A nanobody against a Streptomyces peptide beta-hydroxylase

A glutamate stood out among the leucines and alanines of a helical site on the target, an aKG-HExxH-type peptide beta-hydroxylase from Streptomyces, possibly represented here by a single domain. The binder was a nanobody of 125 residues. All structures and outcomes below were computed, and none rests on a binding measurement.

Target sequence: PRPVGGVLQGAYAHLALADLRARAALLPGLAPTARREALARRDSCLRQVARALAVLLESAELTPAGREFVIAMERHLAGLARPGGPDVTIGTASPVGDVR

Starting nanobody: QVQLQESGGGLVQAGGSLRLSCAASGRTSSILTMGWFRQAPGKEREFVAAIYLGLDLTKYVDSVKGRFTISRDNSKNTVYLEMNSLKPEDTAVYYCGASERLALGRRFSGYDAYWGQGTQVTVSS

Modelled complex:
């Protein structure tokens, strides 16, 4: 397993990228294919964040301050992932039901 | 306060299929993850599958991969476990769980977890 500090830093970086891609998908005049790609890249980042945060939240290695930081990232992730947030789906995609 | 109600259990022959449902009610807006655990007689409760509701991100125990599928409805208040190619080893009481934390692992633990009363699944050979 990776050190907790490395997992934390990776989660933070991917959350920042997901936030940027969510904002990019809202730009006026964006071509539909570019919007779909931005949203797909956002979702990829969010999935990586979700997996990392799940590991961190089960870890005994976080200080109380570290845990509060992780919980704050969890809330930010939930805000970006909510249906009807910055993501407006053109055509409904089926949920992905399986993880390798 | 969140209440969970399981349904869909029953008796089925090996190779058969069942679909379990878990309906959540109460203050469900804080729930981030829902999942299924099972407990066979004389054994510890084990993780089966979970879904992070915001992204529909799923996790399965290895023994059910390819046979079971967890999913949810559009409301996010109901999750399903589609169980195919059932084996006698799948016989257990199946419990629905919910967590206010992102929990894609082996347990929903701590102050923020909620449990249903369980539904029996019996697979005869």
């Amino acid at each position: 397993p990776r050190p907790v500090g490395g997992v934390l830093q990776g989660a933070y970086a991917h959350l920042a990228l997901a936030d940027l891609r969510a904002r990019a998908a809202l730009l006026p005049g964006l071509a539909p294919t570019a919007r779909r790609e931005a949203l797909a890249r956002r979702d990829s980042c969010l999935r990586q964040v979700a997996r990392a945060l799940a590991v961190l939240l089960e870890s005994a290695e976080l200080t109380p301050a570290g845990r509060e930081f992780v919980i704050a990232m969890e809330r930010h992730l939930a805000g970006l992932a909510r249906p009807g947030g910055p993501d407006v789906t053109i055509g409904t995609a089926s949920p992905v039901g399986d993880v390798r | 306060q969140v209440q969970l109600q399981e349904s869909g259990g029953g008796l089925v022959q090996a190779g058969g299929s069942l679909r379990l449902s878990c309906a959540a009610s109460g203050r469900t807006s804080s729930i981030l993850t829902m999942g299924w655990f099972r407990q066979a007689p004389g054994k510890e409760r084990e993780f089966v599958a979970a879904i992070y509701l915001g992204l529909d991100l799923t996790k399965y125990v290895d023994s059910v991969k390819g046979r079971f599928t967890i999913s949810r409805d559009n409301s996010k208040n109901t999750v399903y476990l589609e169980m195919n190619s059932l084996k006698p080893e799948d016989t257990a009481v199946y419990y629905c769980g919910a967590s206010e934390r992102l929990a894609l692992g082996r347990r929903f633990s701590g102050y923020d977890a909620y449990w249903g009363q369980g539904t029996q699944v019996t697979v005869s050979s």

Residues were numbered sequentially along each chain, without an antibody numbering scheme. The glutamate was target E74. In the starting model, binder L32 in CDR1 lay against it, while in CDR3, R101 formed a salt bridge with it and L102 a backbone hydrogen bond. L102 also touched target A50 and A54. In CDR2, Y52 rested on target L77, L55 on target L46, R47 and A81, and binder L57 on target R47 and R51. Each candidate was made from the best design so far, called the parent, and compared with it.

Candidate 1. D56E in CDR2 and G105L in CDR3 gave a much lower predicted affinity. Binder D56 had held no lasting contact, and G105 had grazed target E58. The candidate could not be placed reliably on the target, so its contacts were unknown. A leucine may have crowded a tight spot in the loop, but the two effects were not separated.

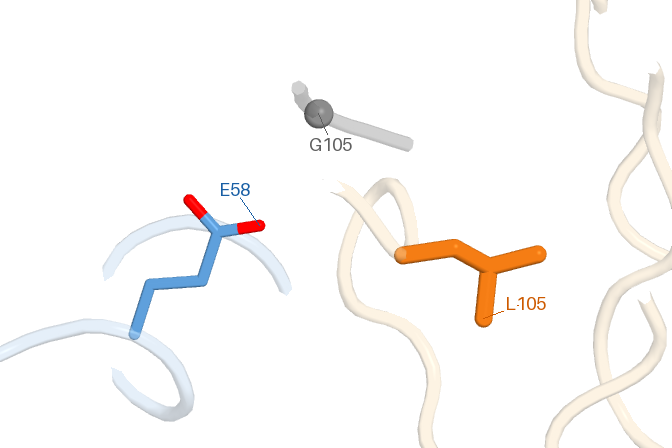
G105L near target E58, overlaid on the parent's pose, with the old side chain gray, the new one orange and the target blue, as in all close-ups. Here and below, any dashes link polar atoms that lie close in one sampled model; the description keeps to bonds found in a majority of the models.

Candidate 2. With Y52R in CDR2 and R107Y in CDR3, the nanobody was expected to be a far weaker binder. Its Y52 had rested on target L77, and R107 had only brushed target E58. No dependable pose emerged. A charged arginine would be a poor partner for a leucine surface, although the CDR3 edit could also have contributed.

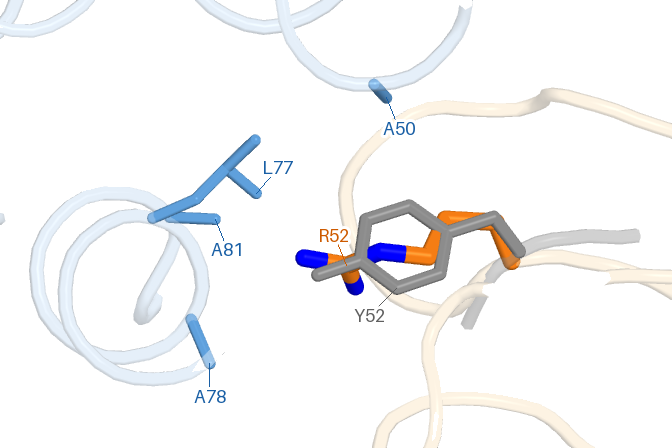
Y52R with target A50, L77, A78 and A81.

Candidate 3. The CDR3 edits R101T and R106K produced a predicted loss. Binder R101 had been salt-bridged to target E74, whereas R106 had been marginal to target E58. The new pose was too uncertain to interpret. Threonine has neither the reach nor the charge to replace that bridge, making it a likelier cause than the conservative lysine edit.

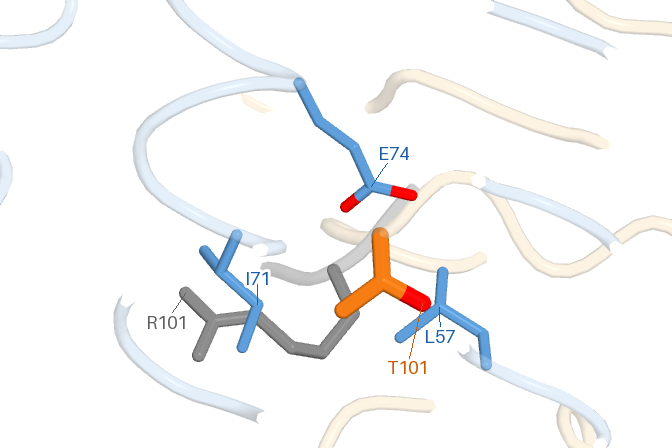
R101T with target L57, I71 and E74.

Candidate 4. Y52V in CDR2 and R106G in CDR3 together brought a predicted gain. The valine gave up the tyrosine's contact with target L77, and the glycine, like the arginine before it, only skimmed target E58. The binder shifted, however, bringing R101 against target L57 and I71, and R107 against target E58. Removing bulky side chains may have let CDR3 settle more closely, though neither edit could be credited alone. This candidate became the parent.

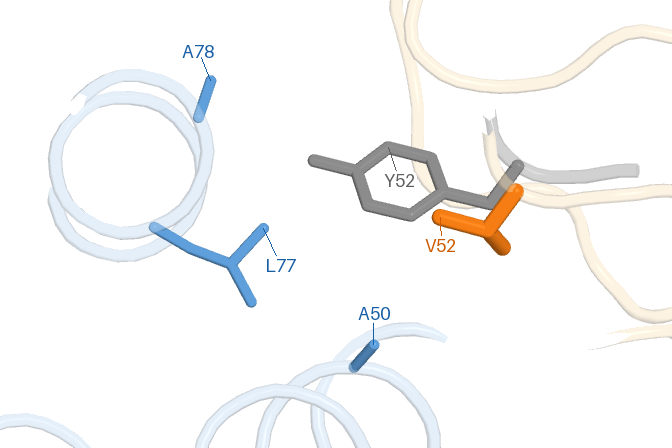
Y52V with target A50, L77 and A78.

Candidate 5. For R101L and L102S, both in CDR3, predicted affinity was lower. Binder L101 touched target E74 and R75, but lacked the salt bridge and the contacts with target L57 and I71. S102 kept the backbone hydrogen bond to E74 and added further hydrogen bonding there, yet left target A50, L53 and A54 uncovered. In the shifted pose, binder G105 also lost a backbone bond to target E58. The added polar contact apparently could not repay these losses.

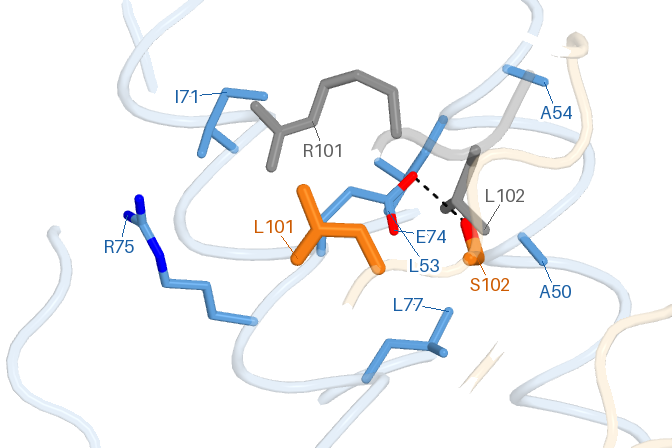
R101L and L102S with target A50, L53, A54, I71, E74, R75 and L77.

Candidate 6. L55M in CDR2, combined with D112Y in CDR3, was expected to hurt. Methionine stayed against target L46 and R47, but exchanged A81 for L77 and lost the backbone hydrogen bond to R47. Binder Y112 lacked even the aspartate's slight contact with target R67. The pose moved, taking binder L32 off target E74 and R101 off target L57 and I71. Keeping position 55 hydrophobic was thus not enough to preserve the fit in this pairing.

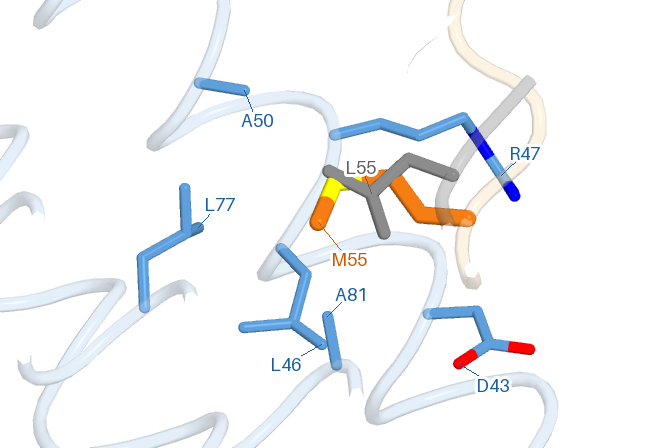
L55M with target D43, L46, R47, A50, L77 and A81.

Candidate 7. Two CDR3 edits, L104G and G106L, led to a large predicted loss. Binder L104 had lightly touched target A54 and E58, and G106 had grazed E58; neither replacement held a contact. Binder G105 lost its backbone bond to E58, and R101 left target L57. Such modest contact changes did not fully explain the result, and relocating the glycine may have altered the loop's preferred shape.

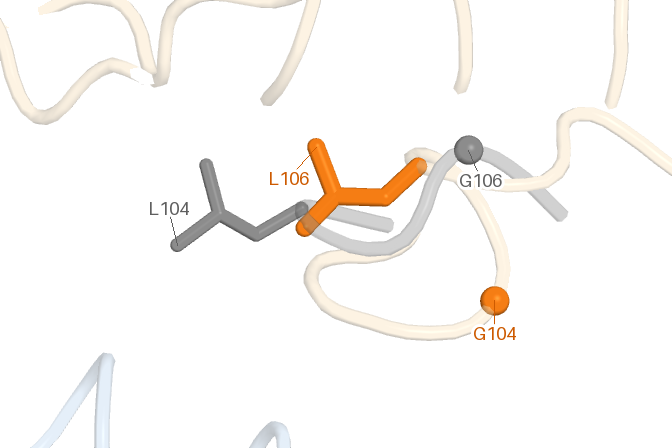
L104G and G106L, with the parent overlaid on the new pose and no target residue close enough to draw.

Candidate 8. G54A in CDR2 and Y111N in CDR3 yielded what was expected to be a stronger binder. Binder residue 54 just reached target A81 before and after, and residue 111 had no stable contact in either form, so direct contacts did not explain the outcome. Alanine might have steadied CDR2, since it restricts the backbone more than glycine. Both edits were carried forward. In this new parent, the backbones of binder G105, G106 and R107 all hydrogen-bonded to target E58.

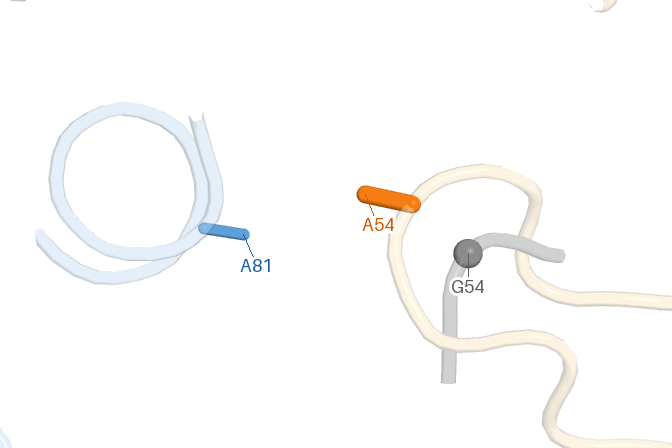
G54A with target A81.

Candidate 9. Predicted affinity was far lower after R101Y and D112Y in CDR3. Binder Y101 still lay against target E74 but could not form a salt bridge, and it lost target I71. Y112 again dropped the faint contact with target R67. As the binder moved, L32 left E74, and G105 and G106 lost their bonds to target E58. A neutral ring appeared to be a poor substitute for arginine, although the second edit confounded the comparison.

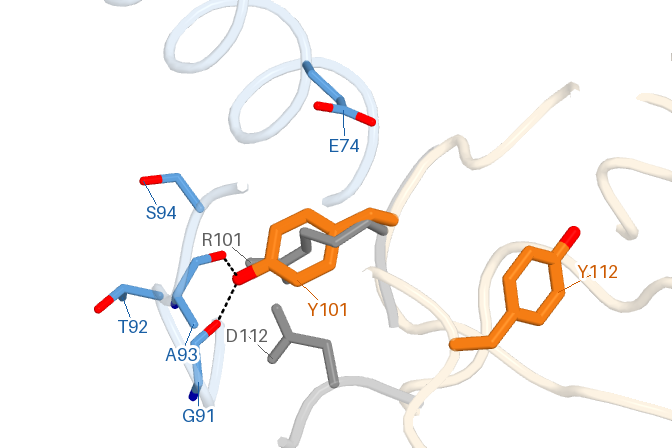
R101Y and D112Y with target E74 and G91 to S94, the parent overlaid on the new pose.

Candidate 10. L104F and G106S in CDR3 were expected to hurt. Binder F104 remained at the fringe of target A54 and E58, without the leucine's light touch on R51. S106 lost the glycine's backbone hydrogen bond to E58, and binder R107 lost its own as the pose shifted. Glycine can adopt backbone angles that are unfavorable for other residues, which may be why even a small serine did not preserve the arrangement.

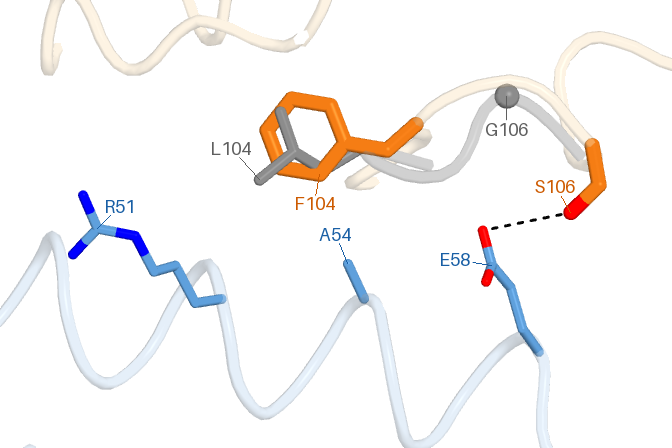
L104F and G106S with target R51, A54 and E58.

Candidate 11. The pairing of L32Y in CDR1 with R107H in CDR3 gave a predicted loss. Binder Y32 sat on target A78 instead of E74. H107 gave up target E58, resting on target L57 and hydrogen-bonding to R67. The shifted binder gained a salt bridge from its K59 to E58, but its L102 came away from target A50, L53 and A54. The new polar contacts seemingly did not offset the lost nonpolar cover.

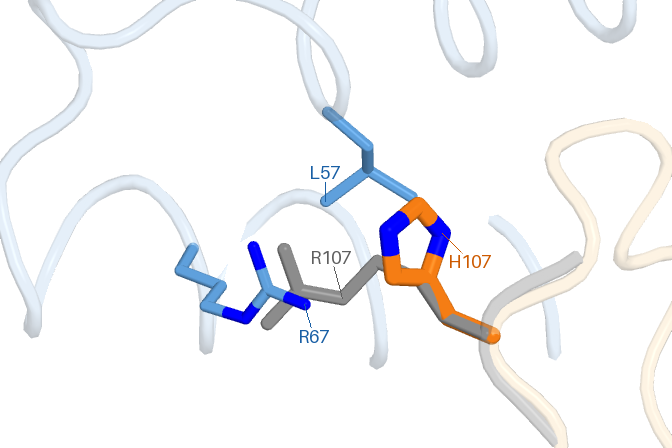
R107H with target L57 and R67, the parent overlaid on the new pose.

Candidate 12. L57Y in CDR2 and R101W in CDR3 were expected to make a much weaker binder. The tyrosine kept target R51 but traded R47 for A50. The tryptophan lost target I71 and the E74 salt bridge, and only skirted R75 and R82. With the binder displaced, its L32, L55 and L102 left target E74, R47 and A50, respectively. The K59 bridge to target E58 appeared again, but both ends of the original interface were disturbed, plausibly by the bulky rings and missing charge.

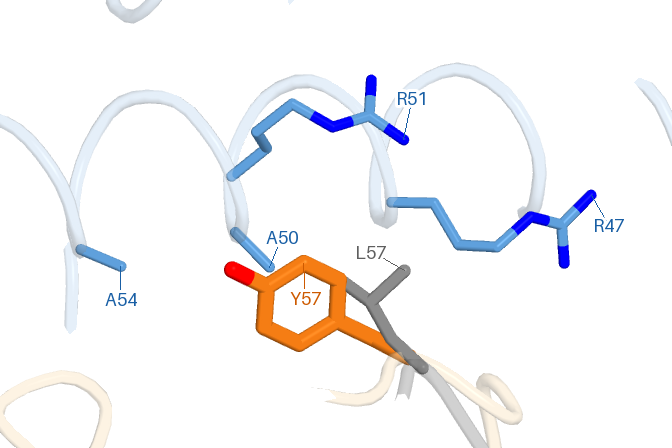
Binder edit L57Y with target R47, A50, R51 and A54.

Candidate 13. With G105A and R107P in CDR3, predicted affinity was lower. Both original binder residues had hydrogen-bonded to target E58 through their backbones. A105 now only brushed it, and P107 made no lasting contact. Proline has no backbone NH to offer a carboxylate, and alanine may have disfavored the turn that glycine allowed.

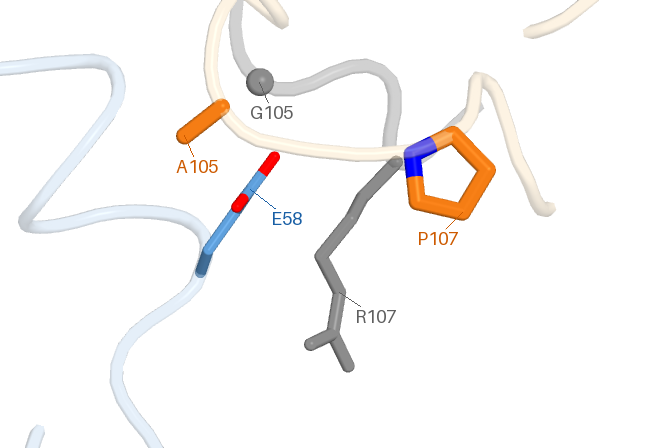
G105A and R107P with target E58.

Candidate 14. L102V and L104F in CDR3 resulted in a predicted loss. Binder V102 retained its contact and backbone bond with target E74, but no longer reached A50, L53 or A54. F104 only grazed target A54, and binder G106 and R107 lost their bonds to target E58. Valine, though hydrophobic, was probably too short to span the patch that leucine had covered.

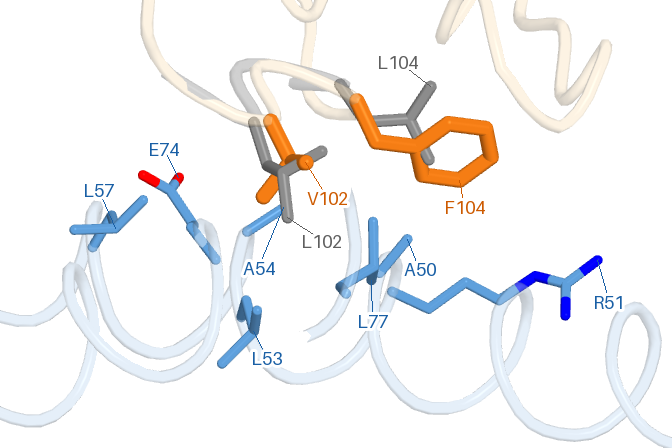
L102V and L104F with target A50, R51, L53, A54, L57, E74 and L77.

Candidate 15. The CDR3 pair L102P and L104F was expected to hurt severely. Binder P102 touched target E74 and L77, but lost the backbone bond to E74 along with A50, L53 and A54. F104 settled against target R51 and A54 in a shifted pose, while binder L32 left E74 and G105 and G106 lost their bonds to target E58. Only residue 102 differed from candidate 14, so the larger predicted loss pointed to proline, probably through its missing NH and rigid ring.

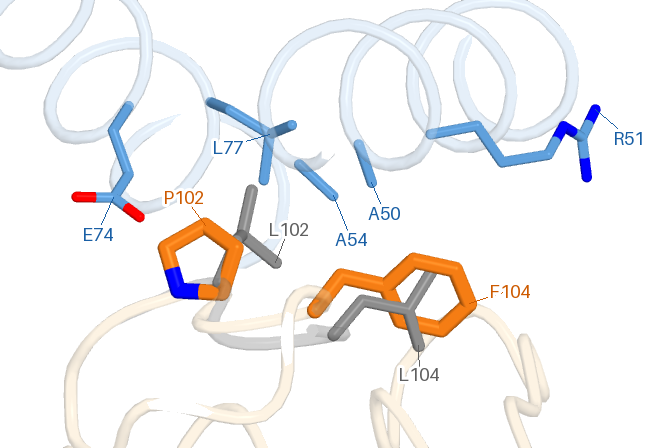
L102P and L104F with target A50, R51, A54, E74 and L77, the parent overlaid on the new pose.

Candidate 16. L32N in CDR1 and R107Y in CDR3 gave a far lower predicted affinity. Binder L32 had leaned on target E74, and R107 had lain along target E58 while bonding to it through the backbone. No trustworthy pose was obtained, as in candidate 2, which also carried R107Y. Losing a positive charge near E58 may have mattered, but that edit was never tested alone.

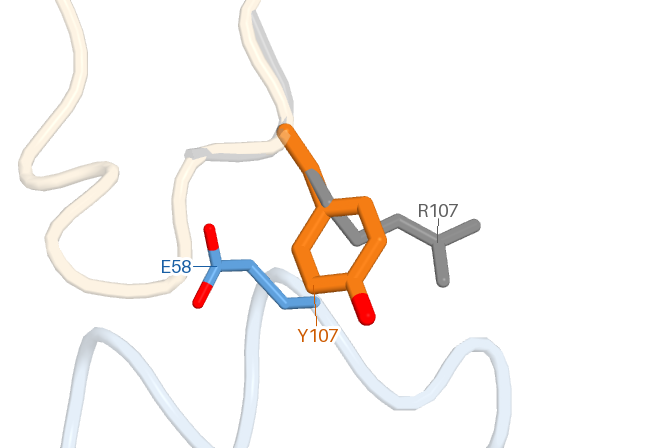
R107Y near target E58, overlaid on the parent's pose.

The best design overall was candidate 8, carrying Y52V, G54A, R106G and Y111N. It was expected to be a much stronger binder than the starting nanobody, and its modelled interface was of moderate confidence.

Final nanobody: QVQLQESGGGLVQAGGSLRLSCAASGRTSSILTMGWFRQAPGKEREFVAAIVLALDLTKYVDSVKGRFTISRDNSKNTVYLEMNSLKPEDTAVYYCGASERLALGGRFSGNDAYWGQGTQVTVSS

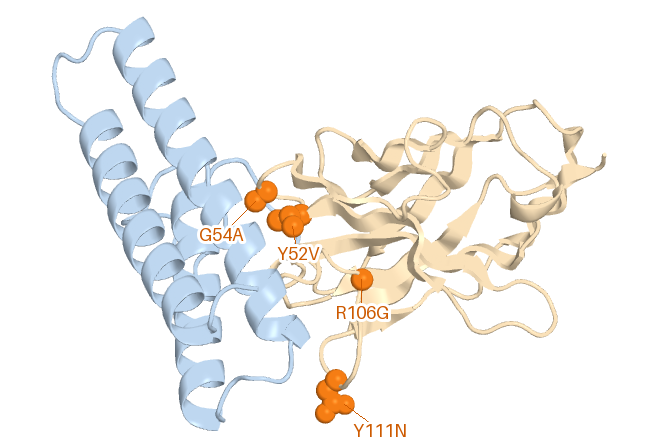
The final complex, with the target pale blue, the binder pale orange and the side chains that differ from the start shown as orange spheres.

The predictions favored a binder that engaged both target glutamates and covered the nonpolar patch between them. At target E74, they favored arginine at binder position 101, for its salt bridge and its reach to I71, with L32 alongside. Position 102 suited leucine, which combined a backbone bond to E74 with cover for target A50, L53 and A54. Target E58 was best met by the backbone of binder G105, G106 and R107. In CDR2, the leucines at 55 and 57 lay across target L46, R47 and R51, with smaller valine favored over tyrosine at nearby position 52.

Because edits came in pairs, most single-position preferences remained inferences. With that limit, the predictions argued against neutral residues at binder position 101, shorter side chains or proline at 102, replacement of the glycines at 105 and 106, and aromatic rings at 32, 57, 104, 107 or 112. They also disfavored gaining new polar contacts at the expense of the surface covered by binder L102.